Minibinder design against a Clostridium DUF3783 domain-containing protein

Target sequence: MLNNQKTVLVYGFSQEQSSVLNSDKYDTVIVSKEMINMKLKDIIDGLRFETFESNSSKEQVVVFNNFTDEELKIMLSIIKGISPNAIKAVVTPTSINWSFKYLVEHLVEEREWYKANAKK

Starting binder: MKEEFEELKKEVDETGKKLGVASLYGFELKLEIEEAKNNYESEEEAEEELEDLEEAVRLFKEYNLQ

Predicted structure:
């Protein structure tokens, strides 16, 4: 099942932007380009190791683990104030086994799909 | 008209739960639906909002249900 620790994974934000997200109510993890190939599970569990990656993402990304809908609503309001176009996702039983890179690629593909299929 | 907004929100919620969707697109769509439900000022405005939201829900389902 999902990890019960409330965790926010943050990628591509400046230090000032990331600091707005800090709280005693959950763990905030800064994901570096060297960590992008780590699985979400391993990042949440506190593992830190460098992976080789030549194609880092330029996206700003925030991933929530174990947040309630009400907590997500609050967090999304905060993110809108600092980076309204950031990619936002949650850890699920499926995504917890994805690498952070794969998650970002998946979400970029989703965004591009909506752009191509939306009219207004 | 508020019942129609609730039906759309339920449709998004059920689709998202079935699929374990990682993105917050569906969650944000539910918030948009709730905001429109609570803020329309006329039935004509509500119909216009519903038309747009129904299209958004159609796209959400198309993407996620393949």
């Amino acid at each position: 099942m999902l990890n019960n620790q409330k965790t926010v994974l943050v990628y591509g934000f400046s230090q000032e932007q990331s600091s707005v997200l800090n709280s005693d109510k959950y763990d905030t993890v800064i994901v570096s380009k060297e960590m992008i190939n780590m699985k979400l599970k391993d990042i949440i569990d506190g593992l830190r190791f460098e992976t080789f990656e030549s194609n880092s993402s330029k996206e700003q990304v925030v991933v929530f683990n174990n947040f309630t809908d009400e907590e997500l609503k609050i967090m999304l309001s905060i993110i809108k104030g600092i980076s309204p176009n950031a990619i936002k996702a949650v850890v699920t039983p499926t995504s917890i086994n994805w690498s952070f890179k794969y998650l970002v690629e998946h979400l970029v593909e989703e965004r591009e799909w909506y752009k191509a299929n939306a009219k207004k | 008209m508020k019942e129609e907004f609730e039906e759309l929100k339920k449709e998004v919620d059920e689709t998202g739960k079935k699929l374990g969707v990682a993105s917050l697109y569906g969650f944000e769509l539910k918030l948009e639906i709730e905001e429109a439900k609570n803020n329309y000022e006329s039935e004509e405005e509500a119909e216009e909002e519903l038309e747009d939201l129904e299209e958004a829900v159609r796209l959400f389902k198309e993407y996620n249900l393949q």

All structures and binding outcomes here were computed, and none was measured.

1. The substitution F27→L was predicted to diminish binding. In the binder's second helix, F27 had rested against target residues D69, L72, K73 and L76. Leucine no longer reached D69, suggesting that the broad aromatic ring covered this patch more fully. The starting design remained the baseline.

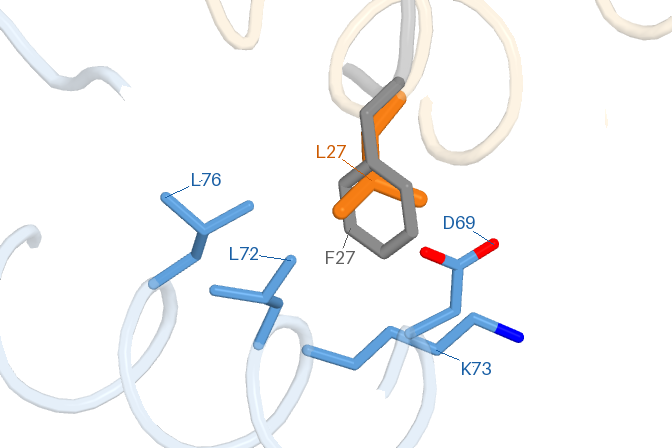
F27→L beside target D69, L72, K73 and L76, with the old side chain gray, the new one orange and the target's residues blue. Each close-up shows one of several predicted models, with close polar atoms joined by dashes; a bond that most other predictions lack is treated as absent in the text.

2. With L19→H, G20→Q and E41→K together, predicted affinity rose. Binder loop position 20 kept its backbone hydrogen bond to target T92, while glutamine supplied a side chain that lay against P93 and T94. Positions 19 and 41 made no lasting target contact before or after. Glutamine was thus the likeliest contributor, though it was not tested alone. All three were carried into the new baseline.

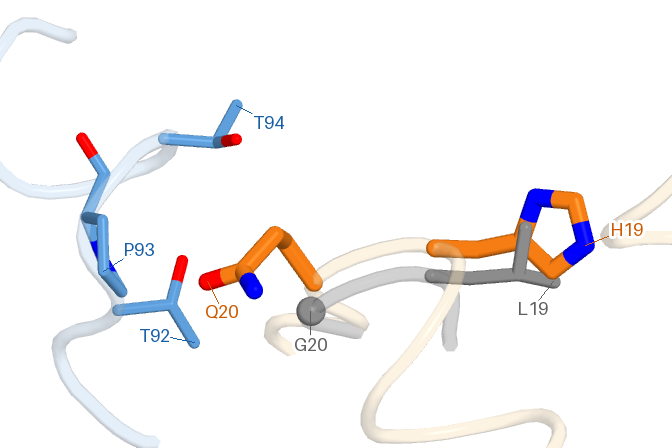
G20→Q and L19→H near target T92, P93 and T94.

3. A22→I left predicted binding essentially unchanged. This loop residue still paired its backbone with target V90 and touched W98. Isoleucine additionally reached target S95, but binder Q20 lost touch with P93, perhaps offsetting the addition. Alanine stayed.

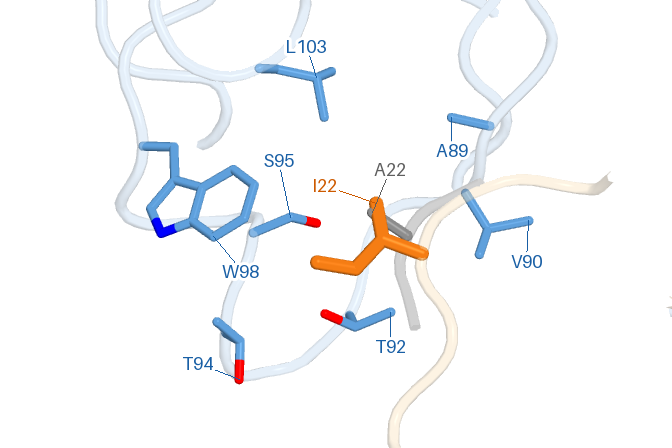
A22→I among target V90, S95, W98 and their neighbors.

4. Combining S23→N, E55→L and L59→I brought a large predicted loss, and none was kept. Asparagine preserved the loop's hydrogen bond to target E110, while position 55 gave up only a glancing contact with K119. In the binder's third helix, L59 had nestled against target W113, Y114, N117 and A118. Isoleucine, which branches nearer the backbone, retained just Y114 and A118, and binder E62 also left W113. Poorer coverage of that tryptophan was a plausible cause, though no substitution was isolated.

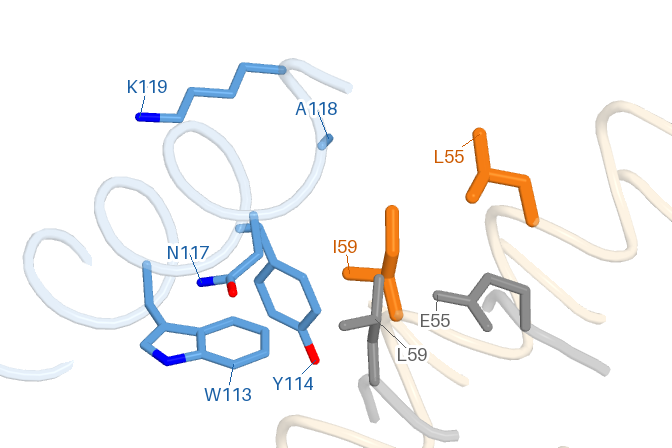
L59→I and E55→L facing target W113, Y114, N117, A118 and K119.

5. The variant carrying L24→R, L59→P and Q66→I was predicted to bind far worse and was dropped. It could not be placed reliably on the target, so its contacts were unknown. Arginine put a charge where binder L24 had occupied a largely hydrophobic site, and proline risked distorting the third helix. Either could have been damaging, whereas Q66 had only grazed target W113.

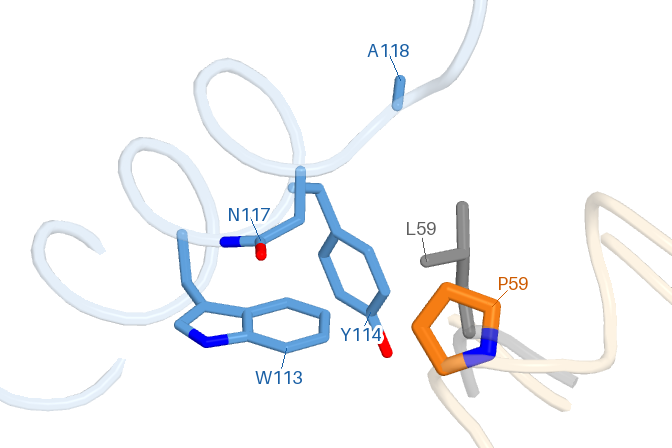
L59→P overlaid on the earlier design's pose, beside target W113, Y114, N117 and A118.

6. Predicted affinity fell sharply with Y63→D. The tyrosine, in the third helix, had leaned on target E110, W113 and Y114. Aspartate still touched both aromatics and hydrogen-bonded to Y114, but brought its negative charge close to E110, and binder L59 lost W113. Repulsion and the missing ring probably outweighed the new bond, so tyrosine was retained.

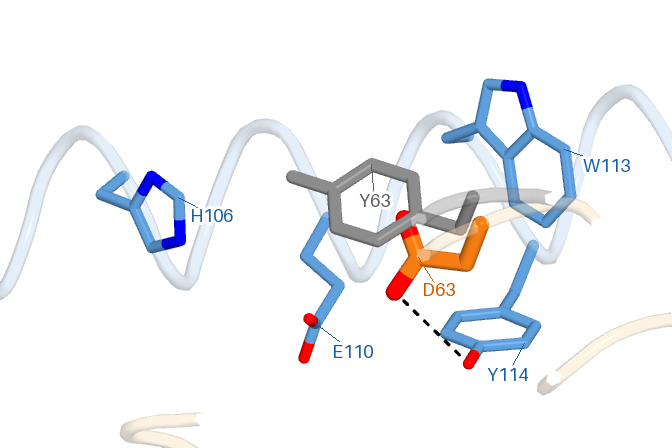
Y63→D near target H106, E110, W113 and Y114.

7. F27→K was predicted to diminish binding severely and was set aside. No dependable bound arrangement emerged. Although target D69 offered an opposite charge, lysine was presumably a poor replacement for a ring lying against L72, L76 and the positively charged K73.

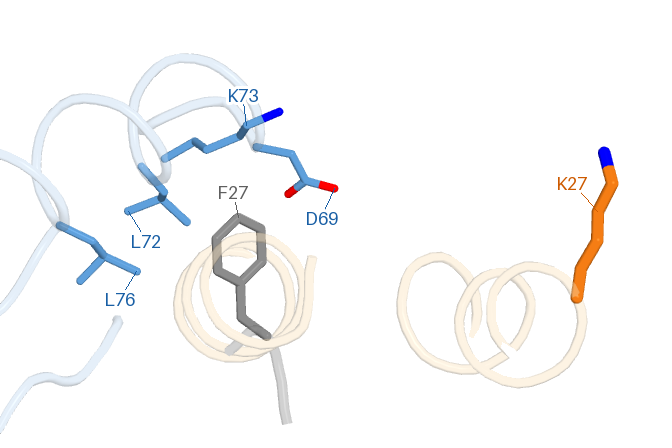
F27→K overlaid on the earlier design's pose, with target D69, L72, K73 and L76.

8. L65→A produced a predicted gain. Neither residue, near the end of the third helix, made a persistent target contact, so direct interactions did not explain the result. An effect on the binder's own fold was possible. Alanine joined the baseline.

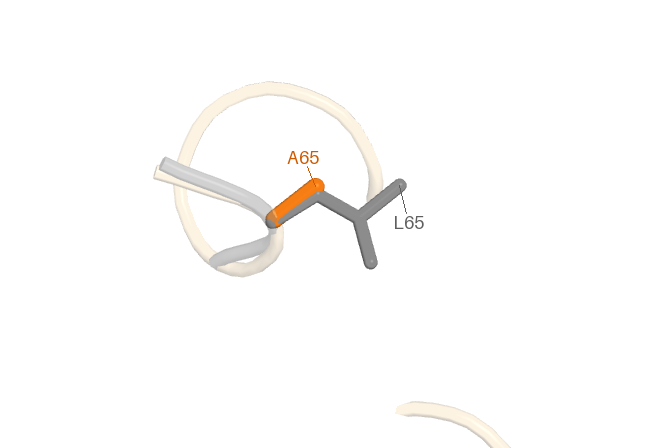
L65→A, with no target residue near enough to be drawn.

9. After D13→E, predicted binding was about the same. This first-helix position stayed clear of the target and kept its charge. Elsewhere, binder K30 formed a salt bridge with target D69, while binder E28 lost contact with L76. The substitution was not adopted.

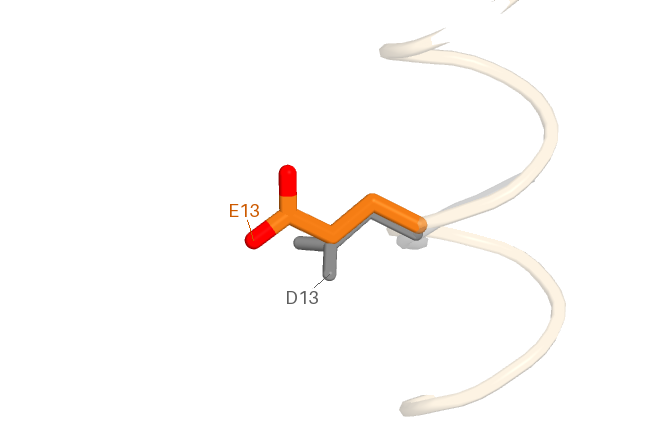
D13→E, with no target residue close enough to appear.

10. With A22→W, the design was predicted to bind worse. Tryptophan maintained the backbone bond to target V90 and extended beyond W98 to L103 and H106. However, binder Q20 lost its hydrogen bonds to T92 and the T94 backbone, along with its P93 contact. The bulky ring seemed to win new surface by displacing the neighboring stretch of loop, and the baseline stood.

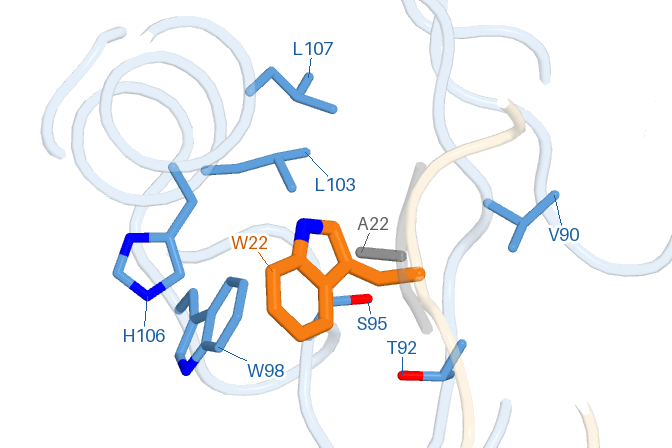
A22→W among target V90, T92, W98, L103 and H106.

11. A22→P made no appreciable difference to predicted affinity and was not kept. Proline preserved the backbone bond to target V90 and the W98 contact, and also touched L103. Binder Q20 lost its bond to T92, but the compact ring appeared to disturb the loop less than tryptophan had.

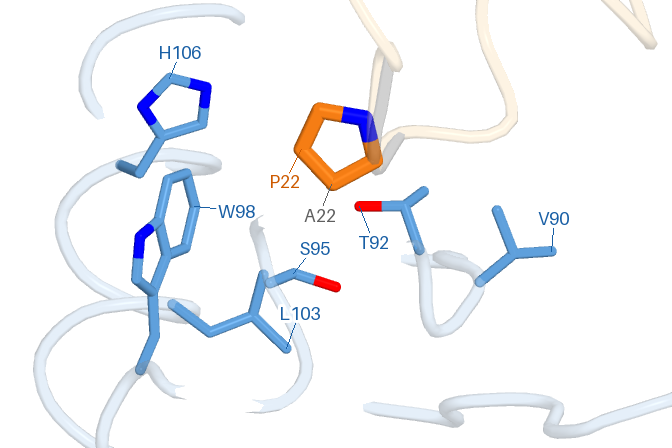
A22→P beside target V90, T92, W98 and L103.

12. L24→Y greatly reduced predicted binding. From the binder's loop, leucine had fitted among target F64, L72, L76, K88, A89 and V90, with a backbone hydrogen bond to K88. Tyrosine touched only L72, L76 and K88 and lacked that bond, while binder Q20 lost its bonds to T94. The longer, polar-tipped ring probably could not seat in this pocket. Leucine remained.

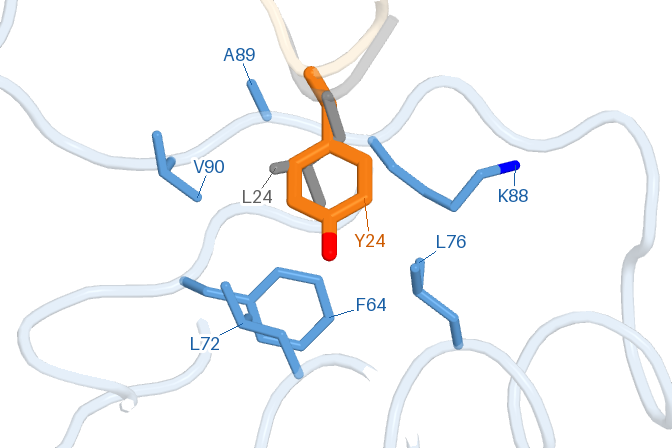
L24→Y at target F64, L72, L76, K88, A89 and V90.

13. Predicted affinity held roughly level with L31→M. Both side chains lay against target K73 from the second helix, consistent with either flexible nonpolar group suiting lysine's hydrocarbon stem. Binder A22 lost W98 and binder E28 lost L76, at no evident cost. The baseline did not change.

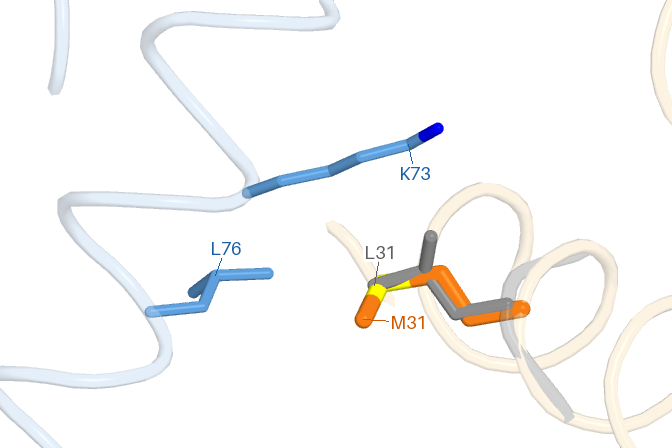
L31→M next to target K73 and L76.

14. Together, A22→L, F27→Y and E62→M gave a predicted loss and were discarded. Leucine reached target H106 and L107, and binder Q20 shed the same interactions as in round 10. Tyrosine hydrogen-bonded to the backbone of target D69 but relinquished L72 and K73. Methionine, in the third helix, added N117 to the existing W113 contact. Either the disturbed loop or the poorer fit at position 27 could have been responsible.

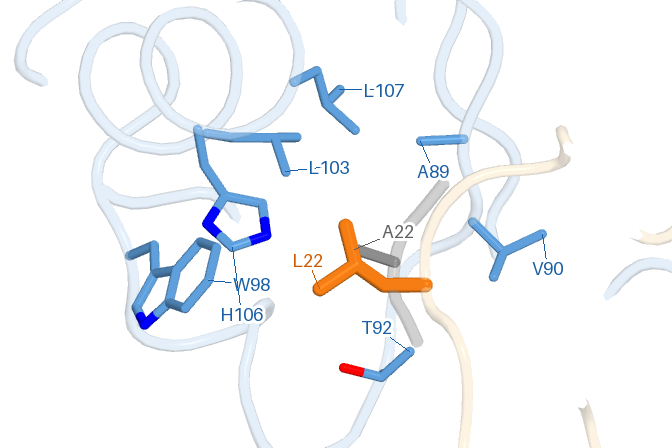
A22→L near target V90, W98, H106 and L107.

15. For A22→P, A36→S and Y63→W, predicted binding was effectively unchanged. Proline again added target L103, and position 36 had no stable target contact. Tryptophan retained tyrosine's partners, reached E109 and hydrogen-bonded to E110, while binder L59 lost A118. Since proline alone had been neutral, position 63 appeared to tolerate another large aromatic. None of the three was carried forward.

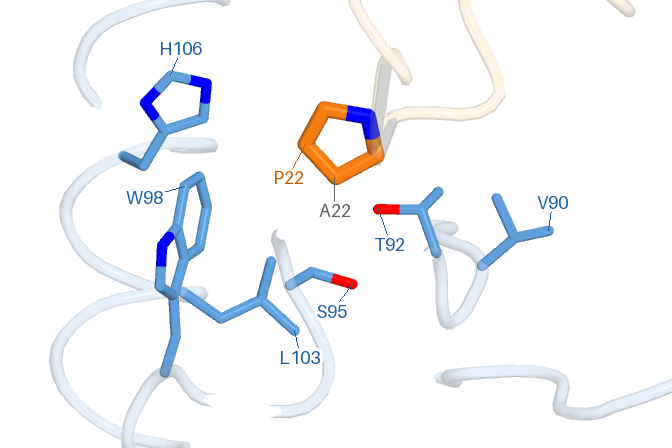
A22→P with target V90, S95, W98 and L103.

16. Predicted affinity fell with Q20→K, Y25→H and E55→G. The baseline's glutamine had hydrogen-bonded to target T92 and T94 and touched P93, whereas lysine merely brushed the threonines. Histidine preserved the second helix's contact with target Y114, and position 55 had no regular partner. Binder A22 also lost W98, and L24 lost L72 and L76. A loosened loop was a reasonable explanation, though glycine might also have weakened the third helix. The baseline was retained.

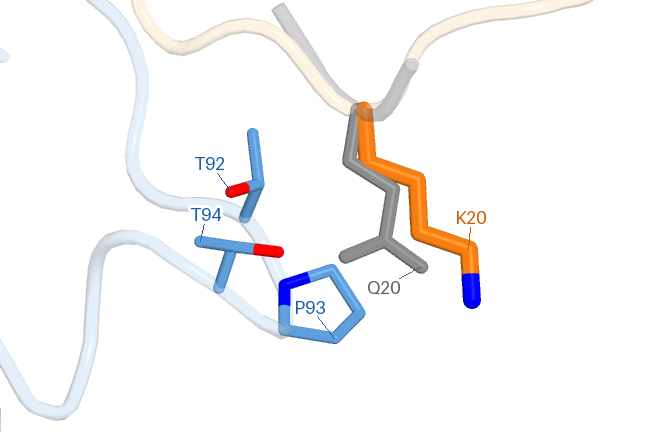
Q20→K beside target T92, P93 and T94.

The best design overall came from round 8 and carried L19→H, G20→Q, E41→K and L65→A. It was predicted to bind far better than the start, with a confidently modelled interface.

Final binder: MKEEFEELKKEVDETGKKHQVASLYGFELKLEIEEAKNNYKSEEEAEEELEDLEEAVRLFKEYNAQ

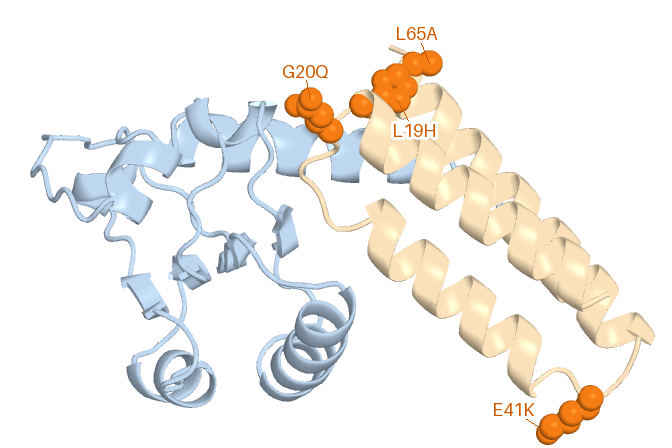
The final complex, with the target pale blue, the binder pale orange and side chains that differ from the start as orange spheres.

The predictions favor a binder loop that lays its backbone along target K88, V90 and T92, with leucine at position 24 filling the pocket by F64. They favor glutamine at 20, whose amide can hydrogen-bond to target T94, although its evidence comes from combined substitutions. Alanine suffices at 22, where isoleucine and proline are tolerated. Binder S23 supplies a hydrogen bond to target E110.

On the helices, the models prefer phenylalanine at 27 against target L72 and L76, supported by leucine or methionine at 31 and a salt bridge from binder E28 to target K88. Target W113 and Y114 appear to want nonpolar cover from leucine at 59 and a large aromatic at 63, flanked by binder Y25 and E62. Alanine is favored at 65 for reasons the contacts leave open.

The predictions argue against tyrosine at 24, leucine or lysine at 27, a negative charge at 63 near target E110, and side chains at 22 that add contacts while pulling Q20 from its partners.